# Mutations in a minibinder against an Oceanimonas rhodanese domain-containing protein

The target is a rhodanese domain-containing protein from Oceanimonas.

Target sequence: MNARLLPLLLTLTTPLMAAEPVSEDANRRGPVWVDVRSAEEYQQDHLPGAVLIPHTHIARGVTERFPNRETRINLYGQDGRRSRMAMEALQALGYHRVEDFGSLSALRGSAPPAPSPRLQPAGHTLPAR

Starting binder sequence: MENFSEYFKGLRKNDPESMKKFIELFKKADPEEKEFVYDELEDMASIPEYREPFEKVMEELKKLKQ

Modelled complex:
Amino acid sequence: MNARLLPLLLTLTTPLMAAEPVSEDANRRGPVWVDVRSAEEYQQDHLPGAVLIPHTHIARGVTERFPNRETRINLYGQDGRRSRMAMEALQALGYHRVEDFGSLSALRGSAPPAPSPRLQPAGHTLPAR
Amino acid sequence: MENFSEYFKGLRKNDPESMKKFIELFKKADPEEKEFVYDELEDMASIPEYREPFEKVMEELKKLKQ
Repeated sequence: MNARLLPLLLTLTTPLMAAEPVSEDANRRGPVWVDVRSAEEYQQDHLPGAVLIPHTHIARGVTERFPNRETRINLYGQDGRRSRMAMEALQALGYHRVEDFGSLSALRGSAPPAPSPRLQPAGHTLPAR
Repeated sequence: MENFSEYFKGLRKNDPESMKKFIELFKKADPEEKEFVYDELEDMASIPEYREPFEKVMEELKKLKQ
């Protein structure tokens, strides 16, 4: 007959993005980089390690993934408009450690090339002003 | 500066001055900007802790879109 299911010894679940850290430890390991652009823009190119939360979902996405308001969050977008609004939305929700880094292109012009392990800690290389 | 998000803290706290200024700025915005702003308010209102103040803002803004 049929061999009844061979045991699924290889239940290899490779959770896509499941390795994303639990938000509670984000404060200890440095800032979370958040790309507030569209999914299409993110797929095309994004900062390595950045999580995608489009600006239209920034409030719900951040509060769900990083409920600790002390989480350090660095935002960027395409031309800075979306990330600026996202920053102020999050600040209104009580996130006091949010910074807007403007556009991905500006970050690449002044930041080390990918794939750096999350841009330098905030205290090392100050924005050039 | 026509940055609506400057008033979000006041809106969250039901500050009448922030509401008044936000609405005044919205009246001057073009339709594309109005939609951009409205989408952001919907996102804020999706957070249960802050739903009431931002829904109130959106209800006032719907009157202006007429």

All structures and outcomes here are computed rather than measured, with each effect taken from a comparison of predicted interfaces.

## Binder helices 1 and 3 and the loop at position 50

The first variant changes S to F at position 5, in binder helix 1. The starting design has no reliable placement on the target, so S5 has no assignable partners. Predicted binding is reduced. The variant cannot be placed reliably either, which leaves the loss unexplained.

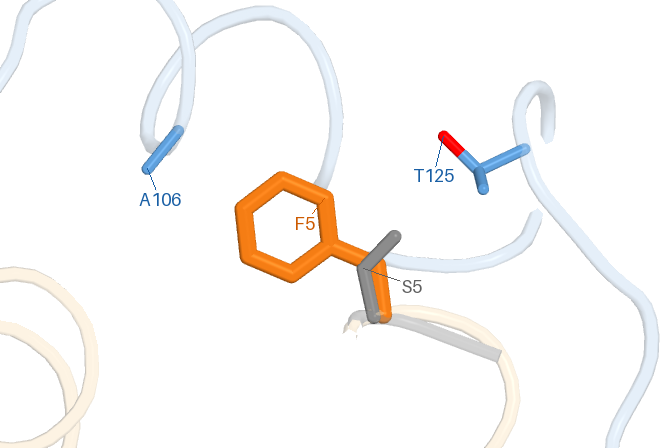
S to F at position 5 with target A106 and T125, the old binder overlaid on the new pose; close-ups show the old side chain gray, the new one orange and target residues blue. In every panel, a dashed line is a polar contact in that particular model; the discussion ignores those that don't recur across predictions.

Further along helix 1, K to P at position 9 replaces a lysine whose contacts are also unknown. This variant is less likely to bind than the start, by the model. Its placement stays uncertain, though proline, lacking a backbone amide hydrogen, may disturb the helix.

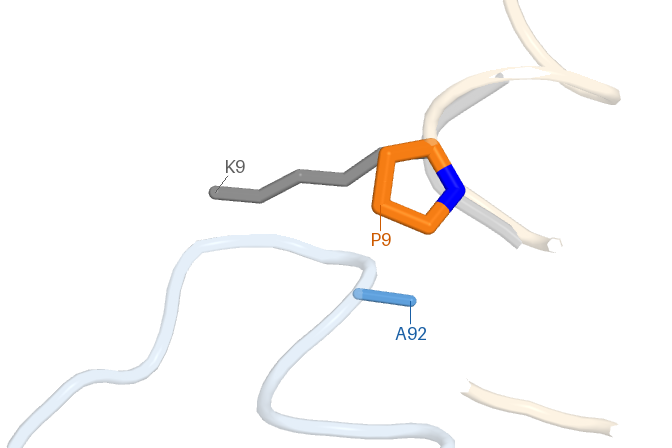
K to P at position 9 with target A92, the old binder overlaid on the new pose.

In binder helix 3, D to E at position 43 and M to I at position 44 together alter residues with no defined partners. The modelled interaction gets weaker. No dependable pose emerges, and the two effects cannot be separated.

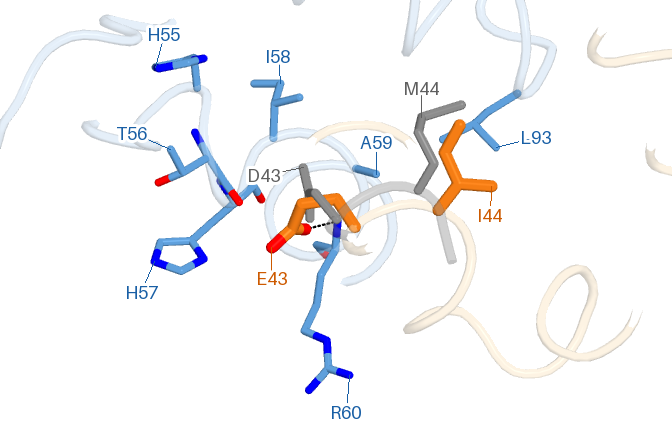
D to E at position 43 and M to I at position 44, with target H55 through R60 and L93.

Y to R at position 50 exchanges an aromatic loop residue, its contacts unresolved, for a positively charged one. Predicted affinity decreases, and the complex is too uncertain to suggest why.

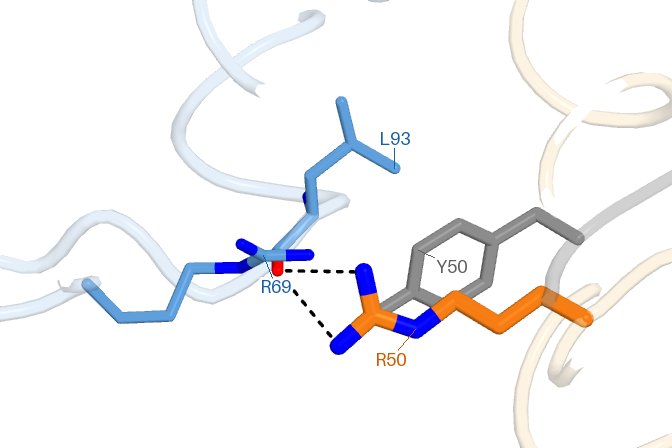
Y to R at position 50, with target R69 and L93.

Still in the starting design, D to I at position 43 swaps an acid of unknown contacts for a branched hydrophobic residue. The variant is predicted to bind more weakly. Again there is no trustworthy interface to interpret.

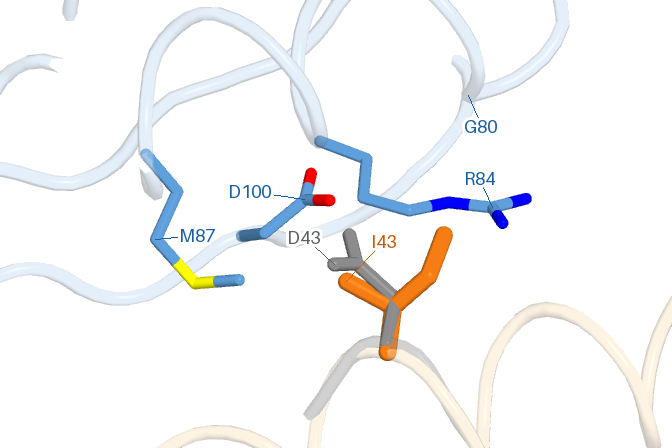
D to I at position 43 with target G80, R84, M87 and D100, the old binder overlaid on the new pose.

The next variant combines D to A at position 39 with E to I at position 40, removing two helix 3 acids that have no established partners. Predicted binding is improved, and this becomes the incumbent, the design on which further mutations are made. The binder now has a defined pose, with its A39 against target T56 and its I40 against target A89. Nonpolar side chains probably suit this patch better than carboxylates, which are costly to bury, but neither mutation can be credited alone.

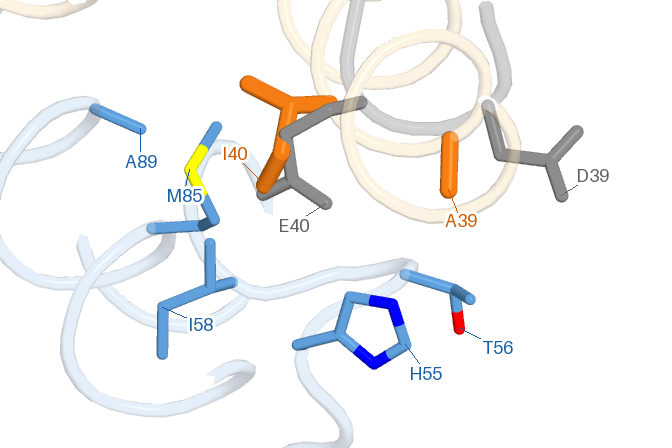
D to A at position 39 and E to I at position 40, with target H55, T56, I58, M85 and A89.

## The target surface from H55 to R60 and R81 to L93

R to M at position 12 replaces a helix 1 arginine that lies against target A92 and hydrogen bonds to its backbone. Predicted affinity increases, and the mutation is carried forward. Binder M12 touches both A92 and L93 of the target, suggesting that a flexible nonpolar chain fits this hydrophobic spot better. The gain comes even though binder F36 loses contact with target M85 and binder D43 loses its salt bridge to target R60.

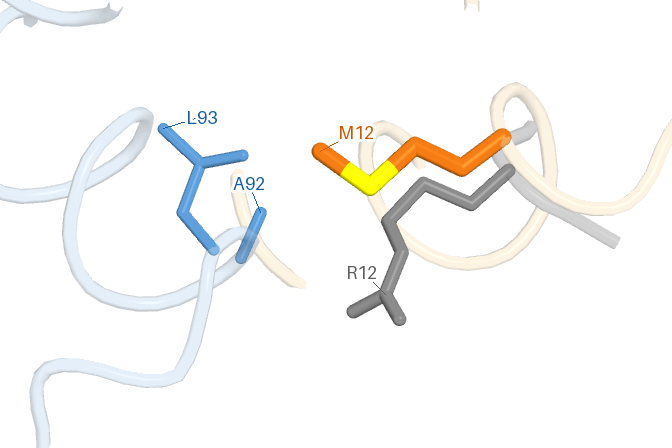
R to M at position 12, with target A92 and L93.

D to W at position 43 alters an aspartate that rests against target T56, H57 and A59 and hydrogen bonds to the backbone of I58, A59 and R60. The modelled interaction is weaker than the incumbent's. Binder W43 touches target A59 and R60 without those hydrogen bonds, and the pose shifts, rearranging the contacts of helix 1. The bulky ring apparently cannot replace a small polar group at the start of a target helix.

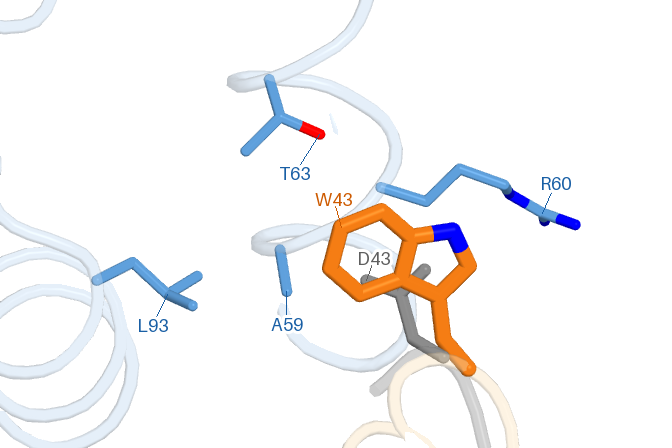
D to W at position 43 with target A59, R60, T63 and L93, the old binder overlaid on the new pose.

Binder E33, in helix 3, forms a salt bridge with target R84 and leans on M85. With E to P at position 33, predicted binding is reduced. The proline makes no persistent target contact, and the salt bridge from binder D30 to target R81 also disappears. The lost contacts, a local backbone distortion, or both may be responsible.

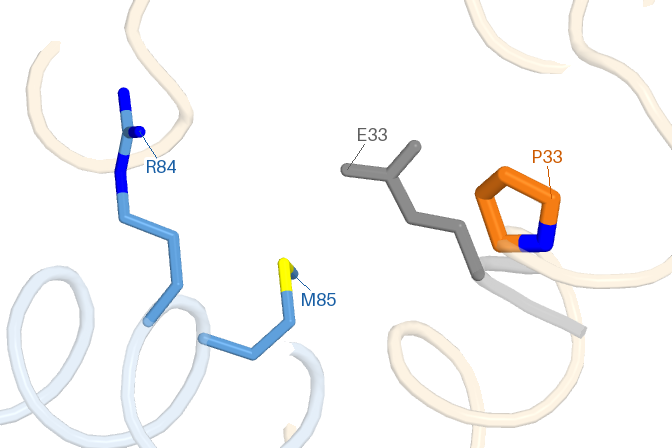
E to P at position 33, with target R84 and M85.

K to N at position 9 shortens a side chain that now lies against target A92. By the model, this variant is less likely to bind. Binder N9 only grazes A92, and binder M12 loses target L93, although binder D43 and S46 gain polar contacts with target R60. Lysine's long aliphatic stem probably provides packing and helix stability that asparagine cannot.

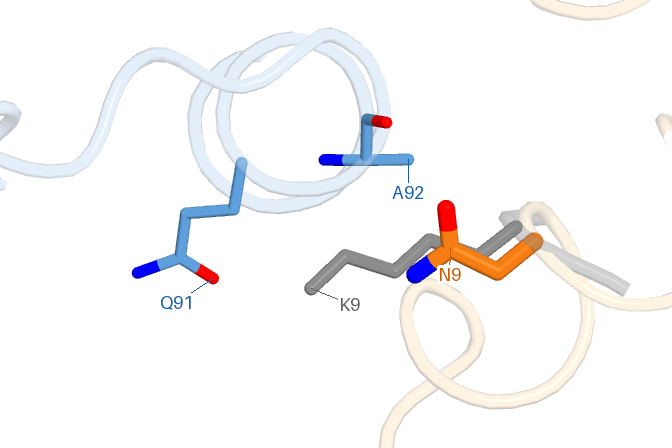
K to N at position 9, with target Q91 and A92.

F to W at position 36 enlarges a helix 3 ring that sits among target H55, R81 and R82. Predicted affinity decreases. Tryptophan touches the same residues, so the contacts do not explain the result, though the site may accommodate extra bulk poorly.

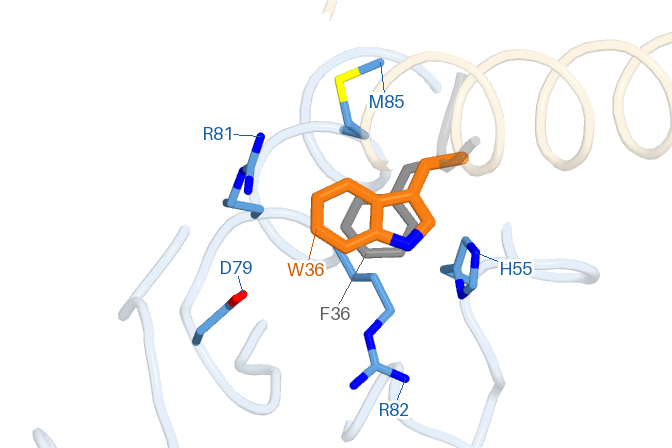
F to W at position 36, with target H55, D79, R81, R82 and M85.

## Around target R60

S to G at position 46 removes a helix 3 side chain that only brushes target R60. The variant is predicted to bind more tightly and becomes the incumbent. Glycine has similarly little contact with R60, but binder D43 regains its salt bridge to that arginine. The benefit may therefore be indirect, perhaps giving R60 room to approach the aspartate.

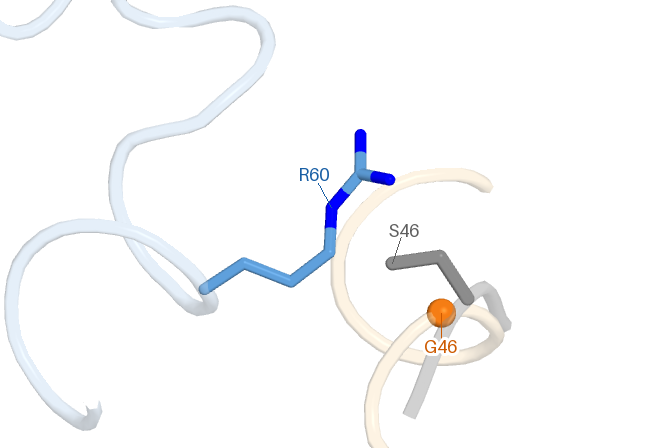
S to G at position 46, with target R60.

D to N at position 43 neutralizes that aspartate, which now combines the salt bridge with its packing and its hydrogen bonds to the target backbone. The modelled interaction gets much weaker. Binder N43 keeps the packing and hydrogen bonds and even adds one to the backbone of target T56, while binder I40 reaches target M85. The salt bridge is gone, however. Because the two side chains are so similar in shape, the negative charge probably matters, complementing both R60 and the partially positive start of the target helix.

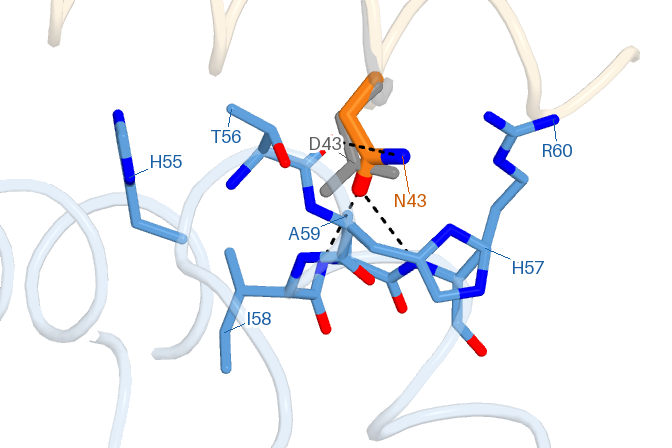
D to N at position 43, with target H55 through R60.

## Along the target helix from R81 to L93

S to F at position 5 and K to P at position 9 are now applied together to the incumbent, where binder S5 touches target E88 and binder K9 touches target A92. Predicted affinity decreases sharply. Binder F5 meets target E88 and A89, but P9 has no stable partner. The pose shifts, with binder F4 losing target M85 and E88 and binder F8 losing E88. Disruption of helix 1 by proline is plausible, although the phenylalanine may contribute as well.

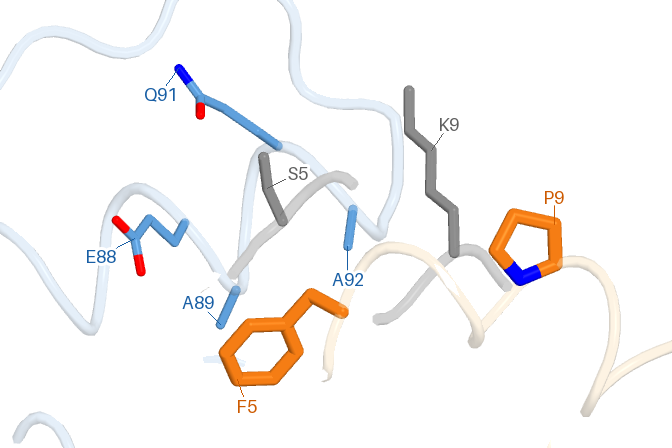
S to F at position 5 and K to P at position 9, with target E88, A89, Q91 and A92.

E to A at position 33 trims a glutamate that, in this incumbent, pairs with target R81 and touches M85. Predicted binding is essentially unchanged, and the incumbent keeps E33. Alanine scarcely reaches R81, while binder M1 and F8 pick up target M85 and binder S5 gains a backbone hydrogen bond with target E88. This salt bridge thus seems dispensable, which suggests that the earlier proline did harm beyond removing the charge.

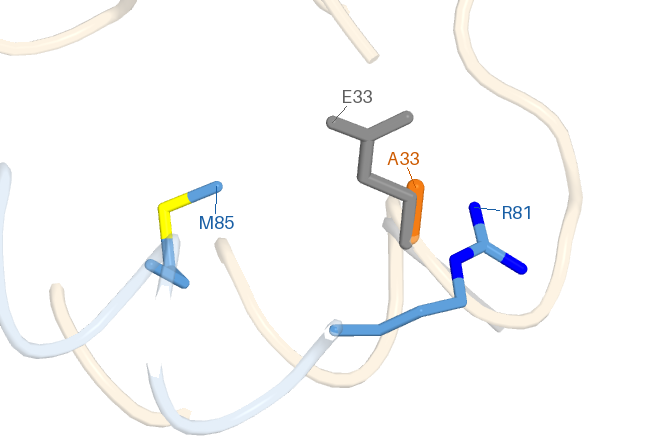
E to A at position 33, with target R81 and M85.

M to S at position 12 puts a small polar residue where methionine covers target A92 and L93. The variant is far less likely to bind, by the model. Serine makes only marginal contact with A92 and none with L93, and binder F8 loses target A89. As with the comparison to arginine, the likely lesson is that this site favors a long nonpolar side chain.

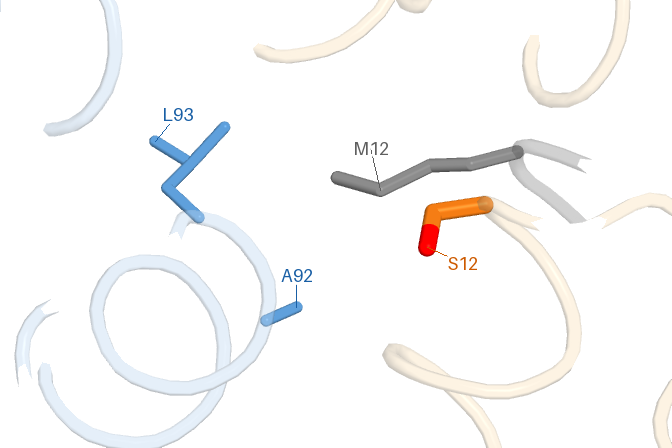
M to S at position 12, with target A92 and L93.

Another variant pairs F to Y at position 4 with F to M at position 36. Binder F4 touches target M85 and makes a backbone hydrogen bond with E88, while binder F36 sits among target H55, R81 and R82. Predicted binding is greatly improved, and both mutations are kept. Y4 retains the contacts of F4 and adds packing against E88, and M36 keeps the partners of F36. Binder M1 also reaches target R84, and binder S5 gains hydrogen bonds with target E88. Helix 1 may seat better, and flexible methionine may fit its site more easily than a ring, but neither mutation is tested alone.

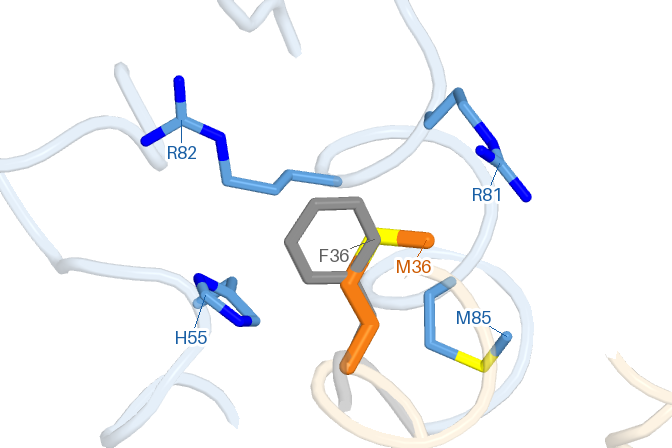
F to M at position 36, with target H55, R81, R82 and M85.

## The whole interface

This last variant is the best overall, carrying Y4, M12, M36, A39, I40 and G46 in place of the starting residues. Its interface is modelled with confidence, and it is predicted to bind far more tightly than the start.

Final binder sequence: MENYSEYFKGLMKNDPESMKKFIELFKKADPEEKEMVYAILEDMAGIPEYREPFEKVMEELKKLKQ

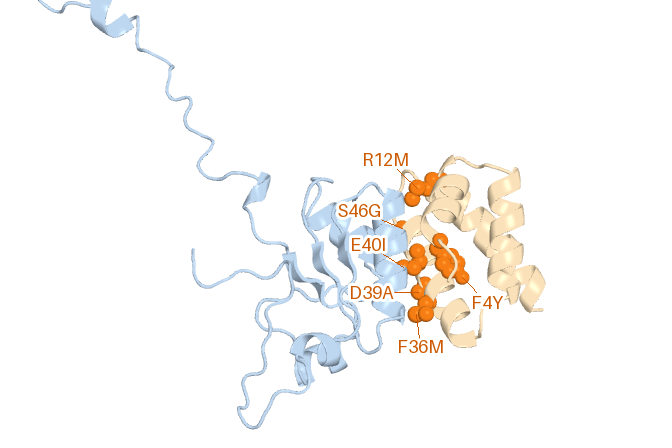
The final complex, with the target pale blue, the binder pale orange and side chains that differ from the start as orange spheres.

The predictions favor a binder that combines a charged anchor with a nonpolar face. The anchor is aspartate at binder position 43, which hydrogen bonds to the target backbone from I58 to R60 and pairs with the R60 side chain, apparently helped by glycine at position 46. The nonpolar face covers target M85, A89, A92 and L93. It calls for a long hydrophobic residue at binder position 12 and also includes binder F8, V37, I40, M44 and Y50, most of which are not tested individually.

Binder A39 with I40, and Y4 with M36, are favored as pairs. At the edges, binder S5 hydrogen bonds to target E88, binder K9 lies against target A92, and binder D30, E32 and E33 pair with target R81, although E33 appears replaceable by alanine. The predictions disfavor neutral or bulky replacements at binder position 43, short polar residues at positions 9 and 12, tryptophan at position 36, and proline within the contacting helices.